Biochemist: Which surface does this minibinder cover on its target, a hydrogenase maturation protease from Desulfovibrionaceae?

The target is: MKKVLVLGVGNIICKDEGLGVHAVKELMNEYDFPNNVELMDGGTLGVSLMGKLTDCDLLIVVDAVLGGHEPGSVYHLINNDLRKSKAFRDSMHQTDLVDTLLLCELAGKRPECIVIGMEPYNWQDLGSELSPKIKERLPLLKQMIIEELNTQKIKVVKR

The 92-residue starting binder is: MTEEELLKKYPKSGKEFFKALKEFLEENKDNPDPPEYMVLLVFDANDPDKPPPVELARDLIPFLPDGGVLELVLHPDPETGKEKVIIRYNLN

The two are predicted to dock like this:
Amino acid sequence: MKKVLVLGVGNIICKDEGLGVHAVKELMNEYDFPNNVELMDGGTLGVSLMGKLTDCDLLIVVDAVLGGHEPGSVYHLINNDLRKSKAFRDSMHQTDLVDTLLLCELAGKRPECIVIGMEPYNWQDLGSELSPKIKERLPLLKQMIIEELNTQKIKVVKR
Amino acid sequence: MTEEELLKKYPKSGKEFFKALKEFLEENKDNPDPPEYMVLLVFDANDPDKPPPVELARDLIPFLPDGGVLELVLHPDPETGKEKVIIRYNLN
Repeated sequence: MKKVLVLGVGNIICKDEGLGVHAVKELMNEYDFPNNVELMDGGTLGVSLMGKLTDCDLLIVVDAVLGGHEPGSVYHLINNDLRKSKAFRDSMHQTDLVDTLLLCELAGKRPECIVIGMEPYNWQDLGSELSPKIKERLPLLKQMIIEELNTQKIKVVKR
Repeated sequence: MTEEELLKKYPKSGKEFFKALKEFLEENKDNPDPPEYMVLLVFDANDPDKPPPVELARDLIPFLPDGGVLELVLHPDPETGKEKVIIRYNLN
């Protein structure tokens, strides 16, 4: 059975930078997932996550993405080499993600990786709340995550 | 999935995709500085006749050159507020 990790990434005290963590936490409350799917707050990423990352077959990273479109735009990026996407190179968290995945590869087991993210509005100010535009569009980001799981033949039940 | 199978599953979007792909390759076969990305499809997200965007985007991957990134972007049109879907391929 394919093991899937849905990992929210970002700093929740820096407004929209934490939008990925917010989305994942909301999904945990709104849906029942089968036992081969884990949702997780990934925080700042690091070597402590390598056990989780090397144990999964598919990693879905949920993060803020600076892709050059309007705030609240949603991106679904499919790539085994995350450094080739322009959107990834502009993200605050992509360097840590790429470094961690390279370490997994050196250890001989790197998961397939998909990024699903949203263009932030305000990530420069301190604050625990998402900006209104991002909060309004967070349901679309969550929908895209659910659609990806559906393409993986994973049944997800809304509570 | 073959070209024939894709066109059977997505008669309108598949035709548009192959047309866009053909046009890009013809326009850039001798171009020493080609565009960074190839726009494959653009459509209204709320069109009831359009397939689920993630499934469509994933089904296009076998027909694309190796080494790029397939990007699915959903954004509001700032003038109308209507949601648009863009499927593009970054060749960087």

Structural biologist: It covers an exposed strand edge and the neighbouring helix. The binder's second strand pairs with the backbone of target Val74, His76 and Ile78, while its third helix reaches target Met144, Glu148 and Thr151. All structures and binding outcomes here are computed, with none measured experimentally.

Biochemist: Each round modifies the incumbent, the best design so far. What does V73F/P76D do?

Structural biologist: Computed binding goes down sharply. Binder Phe73 keeps valine's contacts with target His69 and Tyr75, while Asp76 trades proline's packing on target Arg137 for a salt bridge to Lys133. Binder Arg88 loses its hydrogen bond to target His69. Added bulk or lost proline rigidity could be responsible.

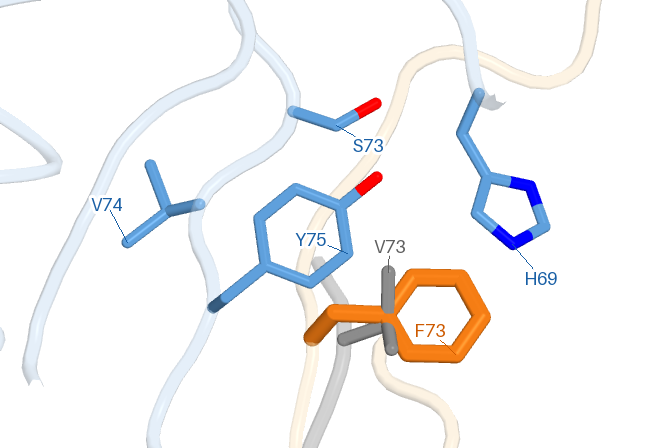
V73F is shown by target His69 and Tyr75, with the old side chain gray, the new one orange and target residues blue. Throughout, dashed lines are the polar contacts of just the one model drawn; the text follows the consensus of the predictions, so the two can differ.

Biochemist: What about R58I/L74I?

Structural biologist: Predicted binding is essentially unchanged, so the starting design stays. Binder Ile58 touches target Thr151 instead of bridging to Glu148. Binder Ile74 preserves leucine's backbone bond to target Val74 and its packing against Leu140 and Met144, as suits a similar hydrophobic residue. Binder Arg88 again loses its hydrogen bond, so that loss alone seems unlikely to explain the previous round.

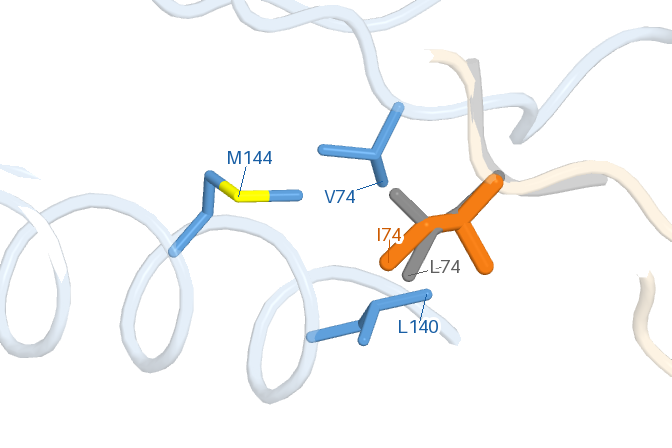
L74I is shown with target Val74, Leu140 and Met144.

Biochemist: And V69L, in the second strand?

Structural biologist: It is predicted to boost binding and becomes the incumbent. Binder Val69 rests against target Asn79, whereas the longer leucine reaches Leu77, Ile78, Ala87 and Phe88, probably burying more nonpolar surface. Nearby, binder Asp66 gains a salt bridge to target Lys84, Gly68 a backbone hydrogen bond to target Asn79, and Asn90 a contact with target Ala87.

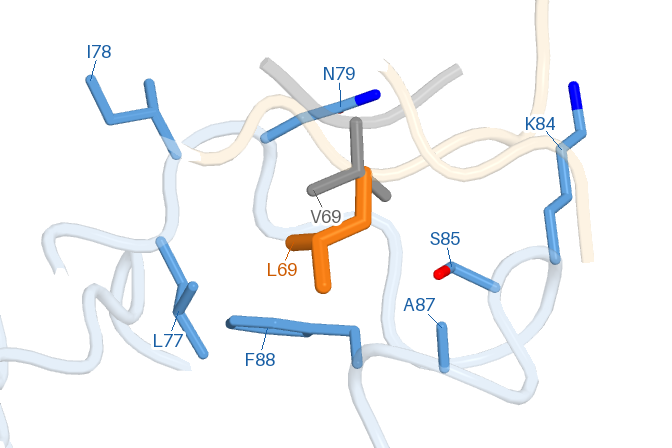
V69L is shown among target Leu77, Ile78, Asn79, Ala87 and Phe88.

Biochemist: How does V54N fare in the third helix?

Structural biologist: Computed binding goes down, and valine stays. Binder Val54 lies against target His76, Glu147 and Thr151; asparagine instead hydrogen-bonds to His76. Binder Leu74 also loses contact with target Leu140. The polar bond apparently fails to repay the lost packing.

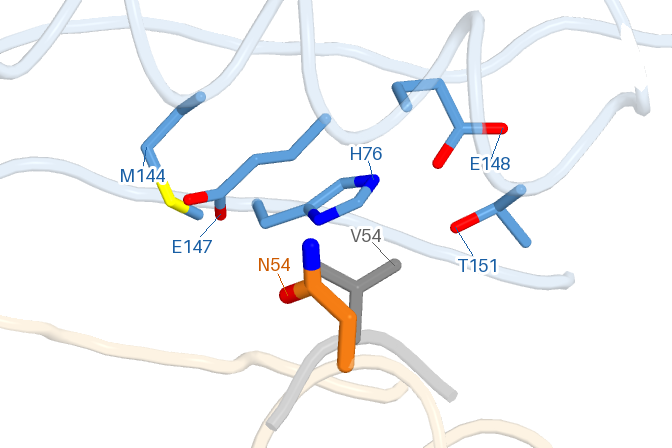
V54N is shown beside target His76, Glu147 and Thr151.

Biochemist: What happens with I61L/L69R?

Structural biologist: Computed binding goes up, and both substitutions carry forward. Binder Arg69 gives up much of leucine's hydrophobic patch but touches target Leu77 and Asn79, hydrogen-bonds to the Lys86 backbone and forms a salt bridge with Asp90, despite the like charge of target Arg89 nearby. Binder Leu61 only grazes target Ile78, where isoleucine packs. The binder also loses its contacts from Val54 to Thr151, Asp66 to Lys84 and Leu70 to Ile78. The new polar bonds may compensate, but neither substitution is tested alone.

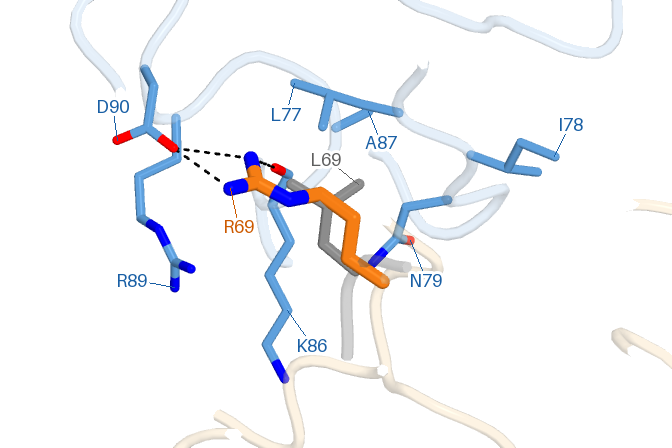
L69R is shown with target Leu77, Lys86, Arg89 and Asp90.

Biochemist: And V54P/R69L?

Structural biologist: That pair is predicted to diminish binding greatly. Binder Leu69 exchanges arginine's polar bonds for its earlier hydrophobic patch. Binder Pro54 keeps target His76 but loses Glu147 and Glu148, and binder Leu72 leaves target Met144. Proline, which lacks an amide hydrogen and can distort a helix, is the likelier culprit.

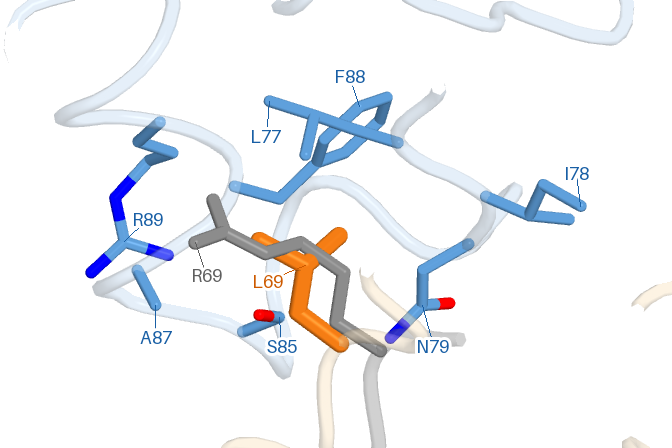
R69L is shown beside target Leu77, Ile78, Ala87 and Phe88.

Biochemist: What does E83L/R88P do in the third strand?

Structural biologist: Computed binding drops steeply, and the binder cannot be placed reliably. In the incumbent, Glu83 forms a salt bridge with target Arg137, and Arg88 brushes target His69. Leucine removes the pairing charge and proline may disrupt the strand; either could contribute.

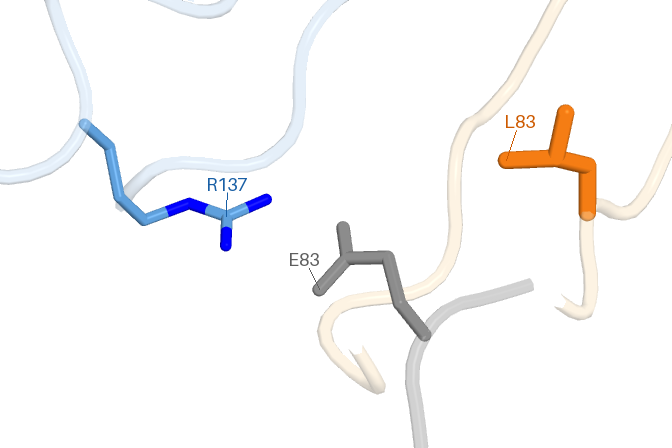
E83L is shown near target Arg137, with the variant overlaid on the earlier pose.

Biochemist: How about E71M/L72K?

Structural biologist: Predicted binding falls a long way, and the pose shifts. Beforehand, binder Glu71 touches target Leu77, while Leu72 pairs with the target His76 backbone and contacts Met144. Afterwards, Met71 pairs with the target Ile78 backbone, and Lys72 reaches target Gly67, Leu77 and Asp90. Binder Arg69 loses its own bridge to Asp90. A charge in leucine's nonpolar site plausibly upsets the strand alignment.

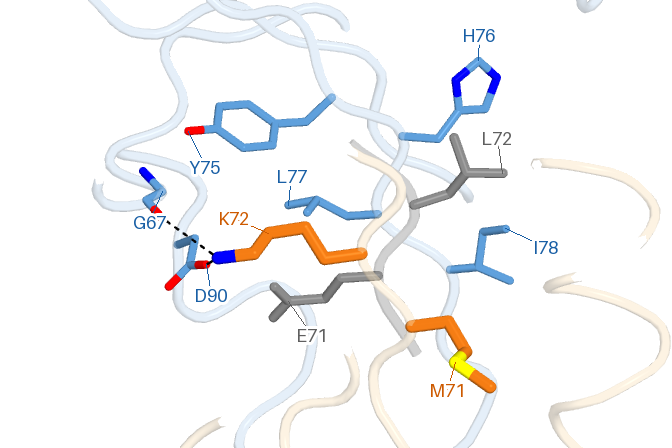
E71M/L72K is shown with target Gly67, His76, Ile78 and Asp90, with the old binder overlaid on the new pose.

Biochemist: What comes of V54A?

Structural biologist: It is predicted to diminish binding markedly. Alanine only skims target His76, Glu147 and Glu148, against which valine packs. The binder's strand adjusts and gains some contacts, with Leu74 replacing Leu72 at target Met144. This single substitution suggests that position 54 needs enough bulk to fill its site.

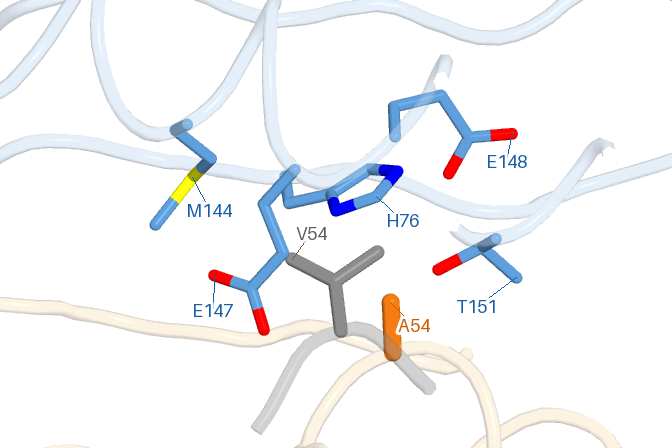
V54A is shown with target His76, Glu147, Glu148 and Thr151.

Biochemist: And E55I/R58L, along the same helix?

Structural biologist: Computed binding goes far down, leaving no trustworthy pose. In the incumbent, Glu55 touches target Thr151, while Arg58 contacts target Ile78 and bridges to Glu112 and Glu148. Losing those charge pairs may matter, but R58I/L74I removes the same arginine with little effect, so that cannot be assumed to be the whole explanation.

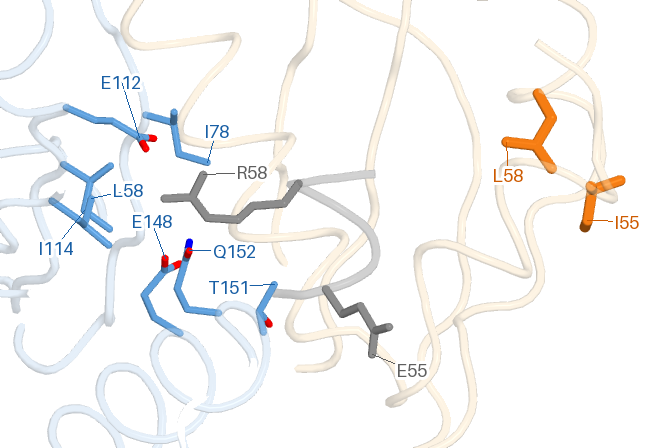
E55I/R58L is shown near target Glu112, Glu148 and Thr151, with the variant overlaid on the earlier pose.

Biochemist: What does A57V/R69L give?

Structural biologist: Computed binding goes up, making this the incumbent. Binder Ala57 has no consistent target contact, but valine reaches target Ile78. Binder Leu69 again trades arginine's polar bonds for target Leu77, Ile78, Ala87 and Phe88. Binder Leu70 regains Ile78 as Arg58 leaves it, Leu61 meets target Asn79, and Asp66 recovers its bridge to target Lys84. Since R69L also appears in the poorly performing V54P pair, its partner seems decisive, perhaps here by extending the packing around Ile78.

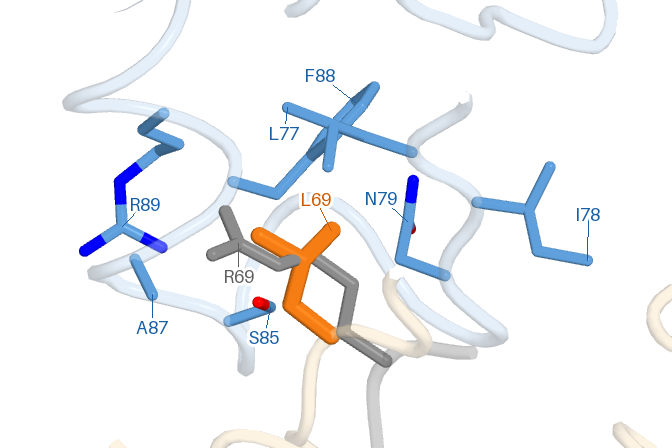
R69L is shown among target Leu77, Ile78, Ala87 and Phe88.

Biochemist: What about D66S, in the loop?

Structural biologist: Predicted binding holds roughly level, and the incumbent stays. Binder Ser66 lies loosely by target Asn80, Asp81 and Lys84, without aspartate's salt bridge to Lys84. That bridge seems to add little, perhaps because water competes for both charges.

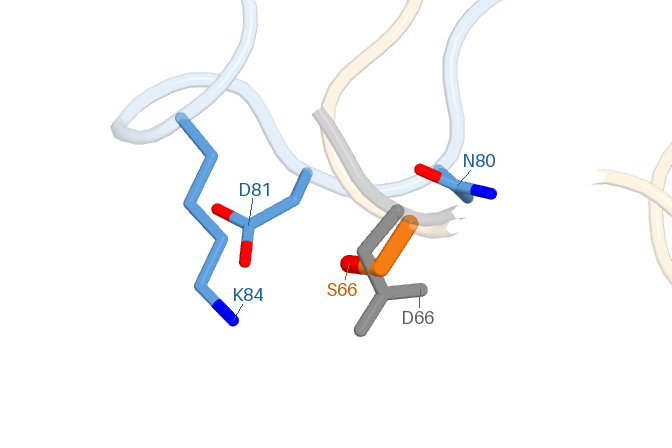
D66S is shown with target Asn80, Asp81 and Lys84.

Biochemist: How does E71V/H75F fare?

Structural biologist: The pair is predicted to diminish binding substantially. Binder Val71 keeps target Leu77 and adds Tyr75, while Phe75 touches target Ser73 as histidine does. Binder Leu69 and Asn90 lose target Ala87, and Asp66 loses its bridge, although Arg88 gains one to target Asp90. These mixed changes do not readily explain so large a decline.

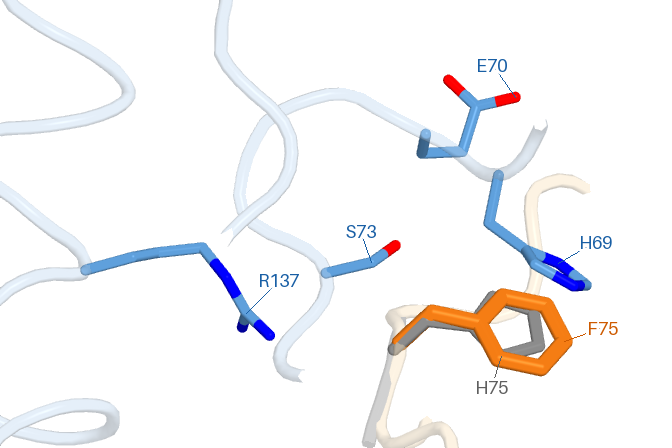
H75F is shown near target His69, Glu70, Ser73 and Arg137.

Biochemist: And G67L/E71T?

Structural biologist: Computed binding goes down. Binder Gly67 makes a backbone hydrogen bond to target Asn80, whereas leucine merely brushes Asn79. Binder Thr71 adds target Tyr75 to its Leu77 contact. Despite some packing gains elsewhere, binder Val57 loses target Ile78 and Leu69 loses target Ala87. The loop may need glycine's flexibility, though threonine could share the blame.

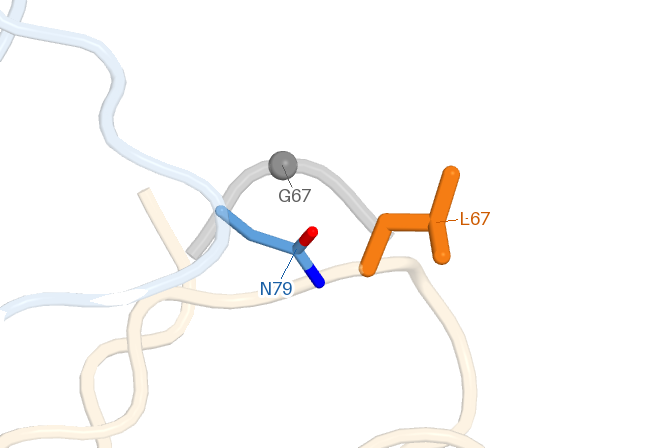
G67L is shown by target Asn79, with the old binder overlaid on the new pose.

Biochemist: What happens with L72P?

Structural biologist: Predicted binding plunges, and no dependable placement emerges. Binder Leu72 pairs with the backbone of target His76 and packs against His76 and Met144. Proline cannot donate a backbone hydrogen bond and fits strands poorly, so it probably breaks the central pairing.

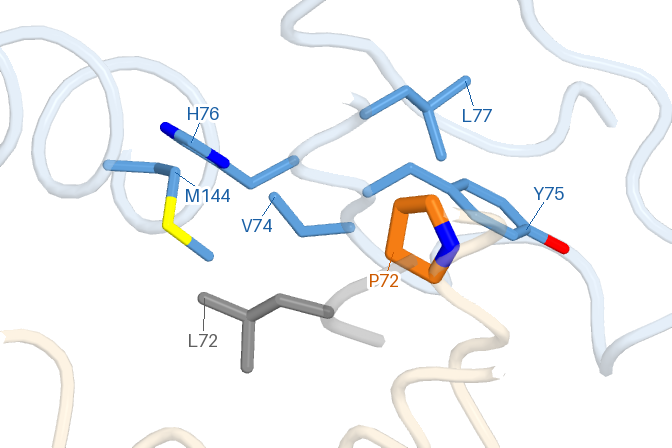
L72P is shown by target His76 and Met144, with the variant overlaid on the earlier pose.

Biochemist: Which design is best overall?

Structural biologist: The one carrying A57V/I61L/V69L. Its computed binding is far above the start's, and its interface is confidently predicted.

Its sequence is: MTEEELLKKYPKSGKEFFKALKEFLEENKDNPDPPEYMVLLVFDANDPDKPPPVELVRDLLPFLPDGGLLELVLHPDPETGKEKVIIRYNLN

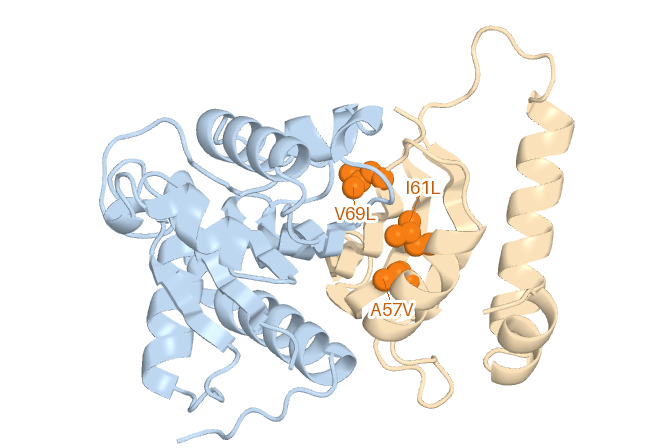
The final complex shows the target in pale blue and the binder in pale orange, with the A57V/I61L/V69L side chains as orange spheres.

Biochemist: So what does this target want from a binder?

Structural biologist: The predictions favor an intact binder strand, with Leu70, Leu72 and Leu74 paired to target Ile78, His76 and Val74. Around it they favor hydrophobic packing: valine at binder 54 against target His76, Val57 and Leu61 near target Ile78, and leucine at 69 reaching target Ala87 and Phe88. Arginine at 69 offers a polar alternative.

They also favor keeping binder Gly67 and the charges of Arg58 and Glu83, opposite target Glu148 and Arg137, although that evidence comes from paired substitutions and is mixed for Arg58. The charge at binder 66 looks dispensable. Replacing binder Glu71, or putting phenylalanine at 73 or 75, occurs only in pairs with poorer predicted binding. Above all, the predictions argue against a smaller or polar residue at binder 54, a charge at 72, and new prolines in the interface helix or strands.